# A nanobody on the edge strand of an SMI1/KNR4 family protein

## The starting interface

The target is an SMI1/KNR4 family protein from *Collinsella aerofaciens*; the chain used here may be one domain of it. The binder is a nanobody of 119 residues. Every structure described below, and every gain, loss or absence of change in binding, is a computational estimate, not a measurement.

Target sequence: MSDVYQGLSGLPNFRCLGAADSGAITEAEAKLGLSFSKEYRSYLESCSFASVNGHELTGICKSPRLDVVGATRAERGNWPDIDPAWYVLERTGVDGIVAWQDADGIVYFSIPGSGYMVVCDSLLEYVKR

Starting binder sequence: EVQLVESGGGVVQPGGSLRLSCAASGSISESSIWAWYRQAPGKQRELVALITSRGKTKSADSVKGRFTISRVNAKDTVYLQMNSLRPEDTALYYCYMRDYYGYTDSEYWGQGTLVTVSS

Residues are numbered sequentially along each chain, not by an antibody scheme. The binder lies against a target strand running from Ser114 to Cys120, beside a second strand that carries Asp102, Ile106 and Tyr108. The middle is largely hydrophobic: binder Ile33, Leu50 and Tyr96 pack around target Val118, while binder Tyr37 and Trp109 rest on target Met117. The rim is charged. Binder Lys56 and Lys58 pair with target Asp104, Lys58 also with Asp102, and binder Asp105 pairs with target Arg129. Binder Arg98 packs on target Val119 although it sits near Arg129, which has the same charge.

Each mutant is built on the incumbent, the best design so far. It replaces the incumbent only if its predicted binding is better.

## CDR2 at the aspartates, CDR1 and CDR3 at the strand

The first mutant is Ser53Tyr + Glu107Lys. In the incumbent, Ser53 in CDR2 hydrogen-bonds to target Asp121, and Glu107 in CDR3 makes slight contact with target Met117. The sequence containing both mutations is predicted to bind the target far more loosely. Neither new side chain keeps a steady contact, and binder Tyr100 loses its hydrogen bond to Asp121 while gaining packing on Arg129. The bulkier tyrosine may not fit where serine did, but the pair cannot be separated.

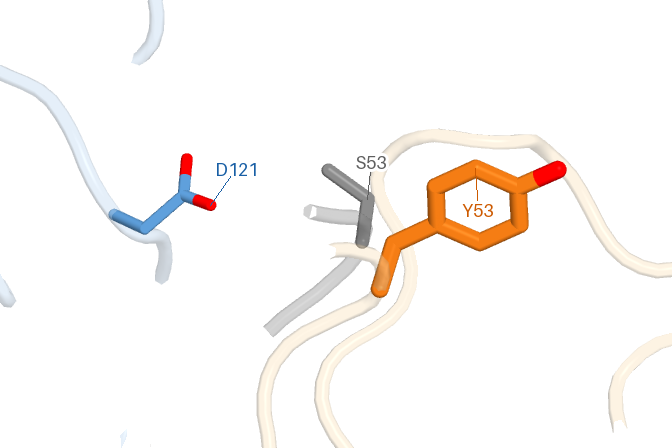
Close-up of Ser53Tyr beside target Asp121, with the old side chain in gray, the new one in orange and the target's residue in blue. Dashes in these pictures mark polar contacts in a single prediction; the text counts only contacts that most of the models share.

The next mutant is Ile33Leu + Arg98Trp. Ile33, in CDR1, packs on target Val118 and Cys120; Arg98, in CDR3, packs on Val119. Applied to the incumbent, the pair is predicted to disfavor binding strongly. The model does not settle on a reliable placement for the mutant, so no contacts explain the loss.

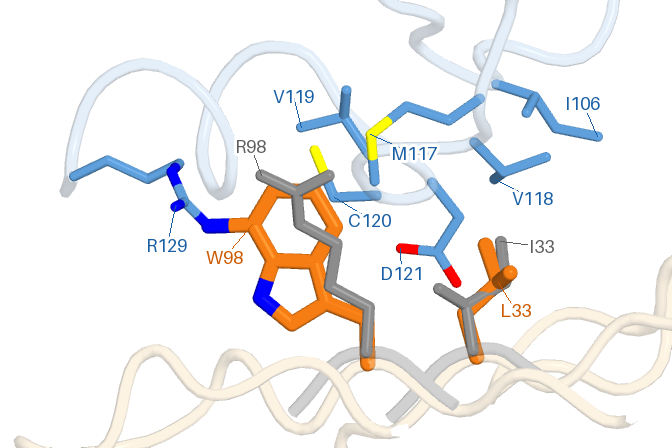
Close-up of Arg98Trp and Ile33Leu among target residues including Val118, Val119, Cys120 and Arg129.

Consider Lys56Arg + Tyr96Asp. Lys56 in CDR2 forms a salt bridge with target Asp104. Tyr96 in CDR3 packs on Met117 and Val118, and its side chain hydrogen-bonds to the backbone of Val118. Relative to the incumbent, the predicted affinity is greatly lowered. The pose is again unreliable. Since Lys56Arg keeps the positive charge, the more suspect change is Tyr96Asp, which puts a charge on a hydrophobic surface, though this mutant alone cannot show it.

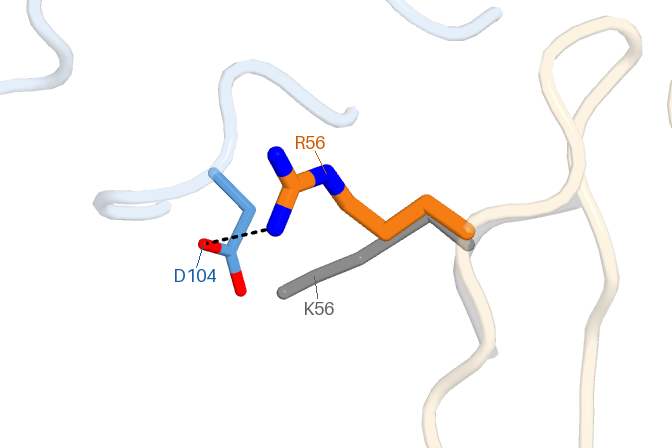
Close-up of Lys56Arg beside target Asp104.

In the Ser53Leu + Lys56Ile mutant, both mutations remove polar partners of target aspartates: Ser53 from Asp121 and Lys56 from Asp104. The binder's predicted hold on the target is weaker. Leu53 finds no steady contact, and Ile56 only grazes Asp104 and Ile106. Binder Asp105 also loses its salt bridge with Arg129. Aliphatic side chains cannot answer the charge of the aspartates, which probably contributes.

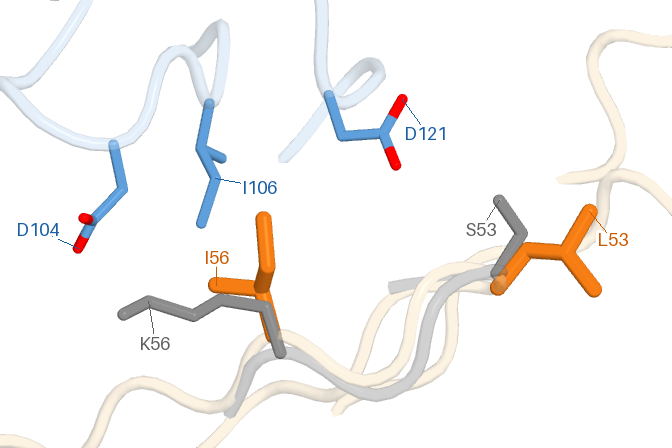
Close-up of Lys56Ile and Ser53Leu near target Asp104, Ile106 and Asp121.

Thr52His + Glu107Gln pairs a CDR2 mutation with one in CDR3. Thr52 packs on target Ile106 and Asp121, and Glu107 lies at the margin of Met117. With both in place, the binder is expected to underperform the incumbent by a wide margin. No dependable pose emerges, so the cause stays open; histidine may simply be too large for threonine's place.

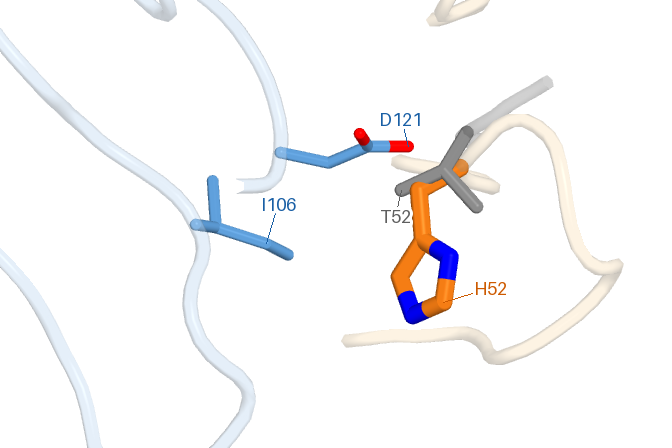
Close-up of Thr52His near target Ile106 and Asp121.

## CDR3 across the strand and the helix

Tyr100Glu is a single mutation. Tyr100 packs on target Cys120 and on Glu125 in the neighboring helix, and it hydrogen-bonds to Asp121. The sequence containing Tyr100Glu is predicted to bind the target far more loosely. Glu100 does form a salt bridge with Arg129, and binder Thr52 and Lys56 gain hydrogen bonds, yet these do not compensate. The likely reason is that an aromatic surface gives way to a negative charge close to Glu125.

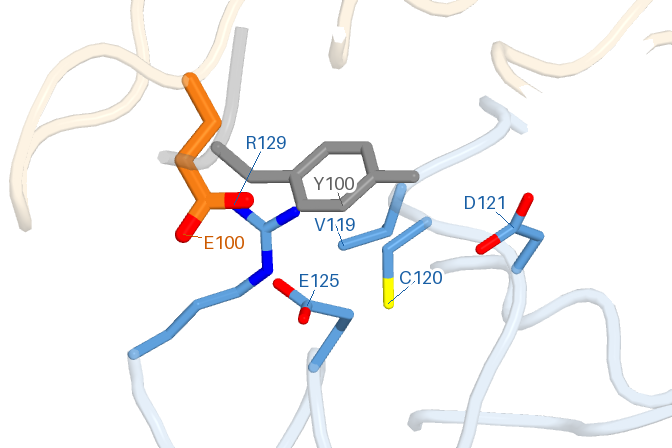
Close-up of Tyr100Glu among target Val119, Cys120, Asp121, Glu125 and Arg129.

Tyr96Asn, also made alone, returns to the tyrosine that packs on target Met117 and Val118. Applied to the incumbent, it is predicted to disfavor binding. Asn96 makes only marginal contact with Val118, and new packing of binder Leu47 on target Tyr108 does not make up the difference. Asparagine is small and polar, and it probably cannot replace the aromatic ring on this hydrophobic patch.

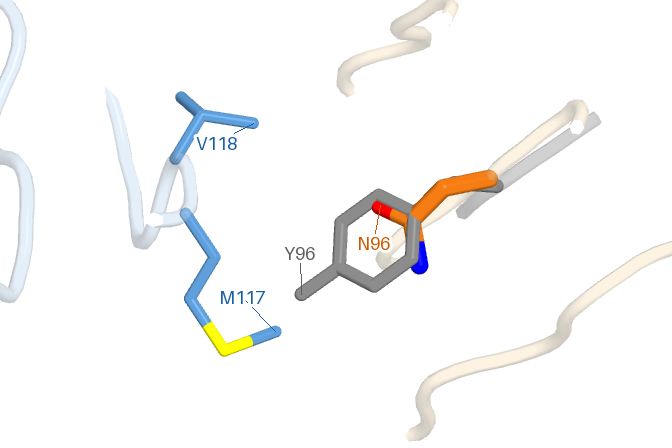
Close-up of Tyr96Asn beside target Met117 and Val118.

Consider Ile33Val + Arg98Ile. Ile33 touches target Val118 and Cys120; Arg98 packs on Val119 near the like-charged Arg129. Relative to the incumbent, the predicted affinity is greatly lowered. Removing the arginine relieves a nearby like charge, but that brings no predicted benefit here. The pose is too uncertain to say why, or which mutation matters.

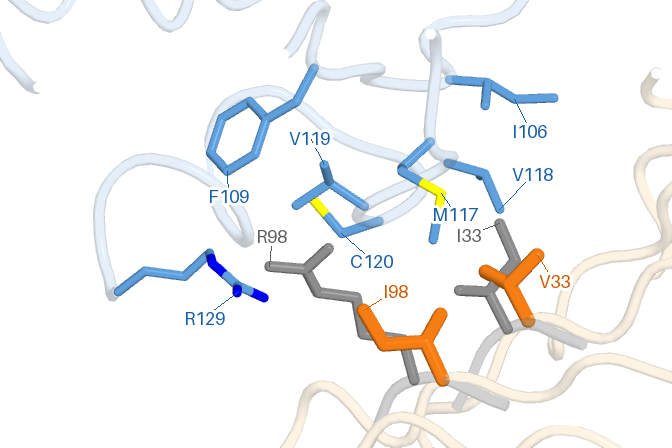
Close-up of Arg98Ile and Ile33Val among target residues including Val118, Val119, Cys120 and Arg129.

## CDR2 over Ile106 and Val118

In the Thr52Gln mutant, the threonine that packs on target Ile106 and Asp121 is replaced without any companion mutation. The binder's predicted hold on the target is much weaker. The new side chain has no trustworthy placement. Glutamine is polar like threonine but longer, so size is a plausible reason, as it is for histidine at the same position.

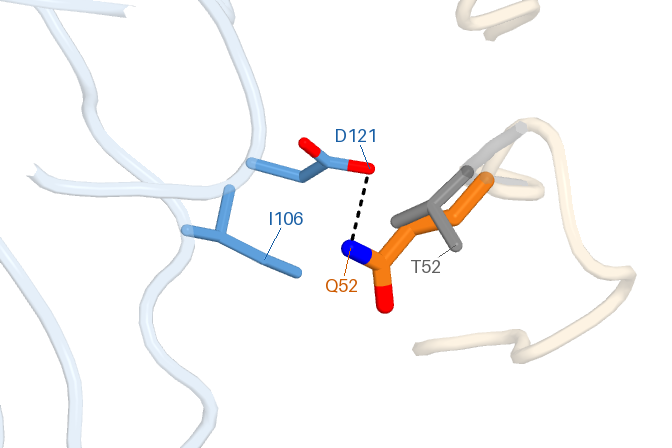
Close-up of Thr52Gln near target Ile106 and Asp121.

Leu50Phe + Arg54Tyr changes two more CDR2 residues. Leu50 packs on target Ile106, Tyr108 and Val118, whereas Arg54 lies at the edge of Asp121. With both in place, the binder is expected to fall far short of the incumbent. The model offers no reliable contacts. Phenylalanine stays hydrophobic but is bulkier, and Arg54Tyr removes a positive charge near an aspartate; either could matter.

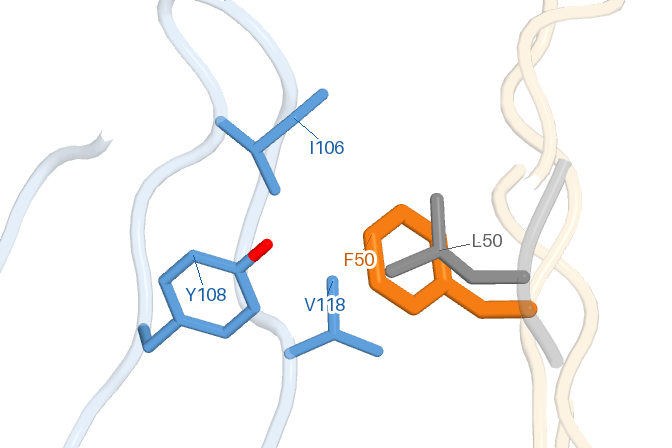
Close-up of Leu50Phe among target Ile106, Tyr108 and Val118.

## The charged rim

The mutant Lys56Ile + Arg98Tyr removes two positive charges, one paired with target Asp104 and the other packed on Val119 near Arg129. The sequence is predicted to bind the target far more loosely. Its pose is unreliable and its contacts explain nothing directly, though losing the lysine's charge opposite Asp104 is a reasonable suspect.

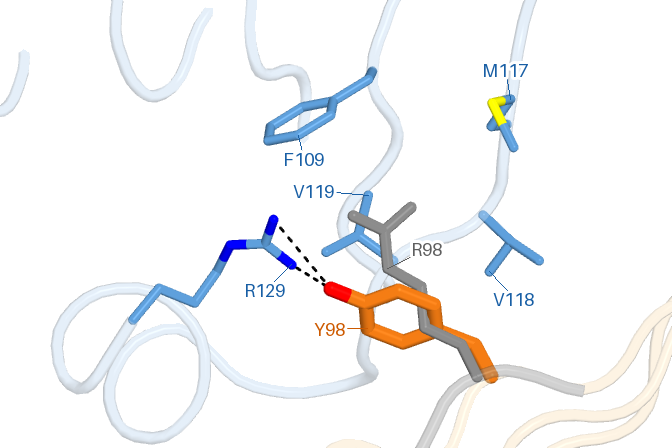
Close-up of Arg98Tyr among target Phe109, Met117, Val118, Val119 and Arg129.

Tyr103Leu + Asp105Tyr lies further along CDR3. Tyr103 has slight contact with target Lys128, and Asp105 packs on and forms a salt bridge with Arg129. Applied to the incumbent, the pair is predicted to disfavor binding strongly. No confident placement is available, but the loss of the negative charge facing Arg129 may contribute.

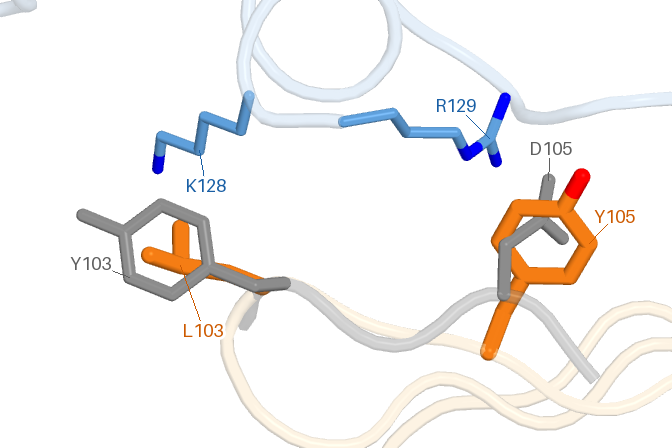
Close-up of Asp105Tyr and Tyr103Leu near target Lys128 and Arg129.

Consider Glu30Ser + Ser53Asn. Glu30 in CDR1 has no steady contact with the target, while Ser53 hydrogen-bonds to Asp121. Relative to the incumbent, the predicted affinity is raised, and both mutations are carried forward. Asn53 itself only skims Asp121. Around it, binder Thr52 now hydrogen-bonds to Asp121, and Arg54 packs there and forms a salt bridge with Glu125, while Lys56 gives up its salt bridge with Asp104. The new arginine pairing may help, but the two mutations cannot be credited separately.

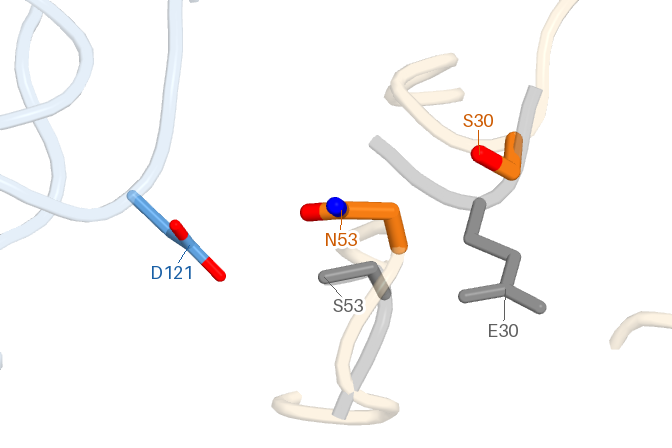
Close-up of Ser53Asn and Glu30Ser near target Asp121.

In the new incumbent, the Lys56 side chain hydrogen-bonds to the backbone of target Asp104 and Asp121, and Asp105 still pairs with Arg129. The next mutant, Lys56Ile + Asp105Gly, removes both side chains' polar groups. The binder's predicted hold on the target is much weaker. Although the pose is unreliable, neither isoleucine nor glycine can supply the lost side-chain interactions, a likely part of the reason.

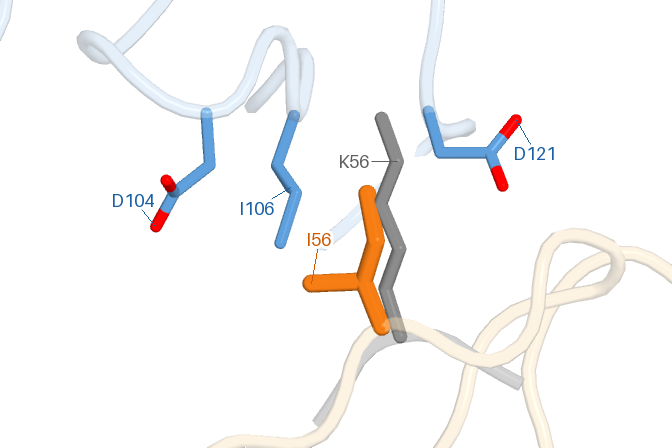
Close-up of Lys56Ile near target Asp104, Ile106 and Asp121.

## Val118 and the margin of CDR3

Ile33Val now appears alone. The isoleucine packs on target Val118 and Cys120. With valine in place, the binder is predicted to outbind the incumbent, and the mutation is kept. Val33 holds Val118 but not Cys120, while binder Tyr37 packs on Met117, Thr52 on Ile106 and Lys56 on Asp121. The smaller aliphatic side chain perhaps lets its neighbors sit closer.

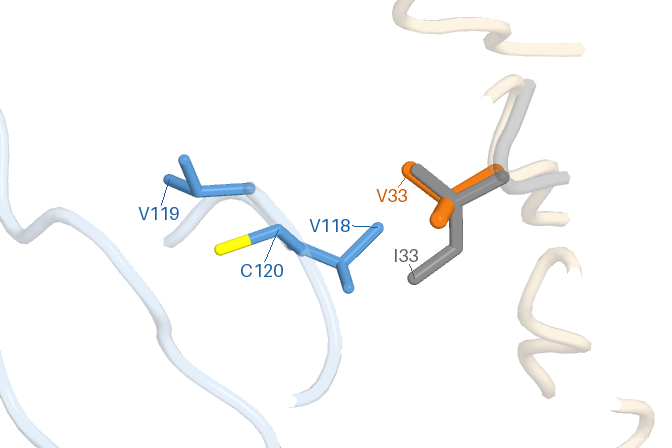
Close-up of Ile33Val among target Val118, Val119 and Cys120.

Asp99Gln + Glu107Ala changes two acidic CDR3 residues: Asp99 has no steady contact, and Glu107 grazes target Met117. The sequence containing both is predicted to bind the target more tightly, and both are carried forward. Gln99 lightly touches Arg129, Ala107 makes no steady contact, and Val33 regains Cys120. Removing a charge beside hydrophobic Met117 may help, but the pair does not isolate that effect.

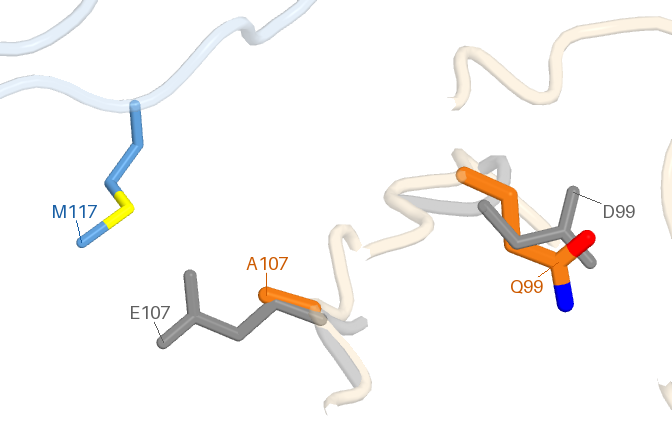
Close-up of Asp99Gln and Glu107Ala near target Met117.

This last mutant is the best design overall, predicted to bind far better than the start. It carries Glu30Ser, Ile33Val, Ser53Asn, Asp99Gln and Glu107Ala.

Final binder sequence: EVQLVESGGGVVQPGGSLRLSCAASGSISSSSVWAWYRQAPGKQRELVALITNRGKTKSADSVKGRFTISRVNAKDTVYLQMNSLRPEDTALYYCYMRQYYGYTDSAYWGQGTLVTVSS

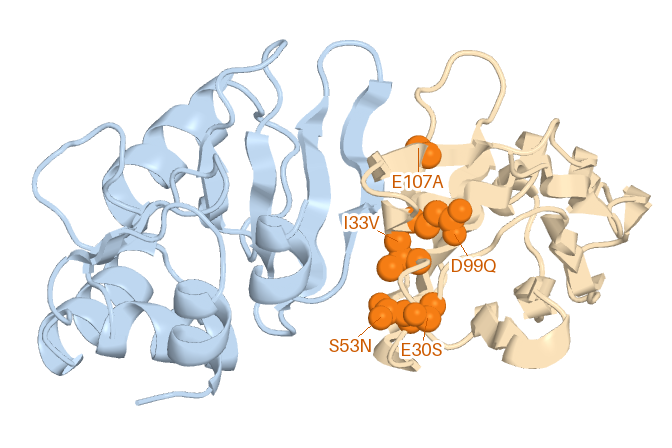
The whole final complex, with the target in pale blue, the binder in pale orange and the side chains that differ from the start as orange spheres.

## What this target asks of a binder

The predictions favor a hydrophobic center over target Met117, Val118 and Cys120. Position 96 wants an aromatic residue: asparagine alone lowers predicted binding, and aspartate does so in a pair. Position 33 favors a compact aliphatic side chain, with valine predicted better than isoleucine once tested alone. Leu50 is best kept, although phenylalanine was tried only beside another mutation.

Around that center, small size and matched charge count. Thr52 should stay: glutamine alone is strongly disfavored, and histidine fares no better in a pair. Lys56 and Lys58 suit the aspartates at 102 and 104, Arg54 suits Asp121, and Asp105 suits Arg129; the evidence at 56, 54 and 105 comes only from paired mutations, and Lys58 was never varied. Tyr100 should not become glutamate, whose charge lies close to target Glu125. Arg98 also looks worth keeping despite its proximity to Arg129, since tryptophan, isoleucine and tyrosine all appear in strongly disfavored pairs.

At position 53, asparagine belongs to a favorable pair, whereas tyrosine and leucine belong to unfavorable ones. At position 107, alanine is the only replacement found in a favorable pair. The predictions thus advise against bulk at position 52, charge or small polar groups at 96, and the loss of charges that already face an opposite partner.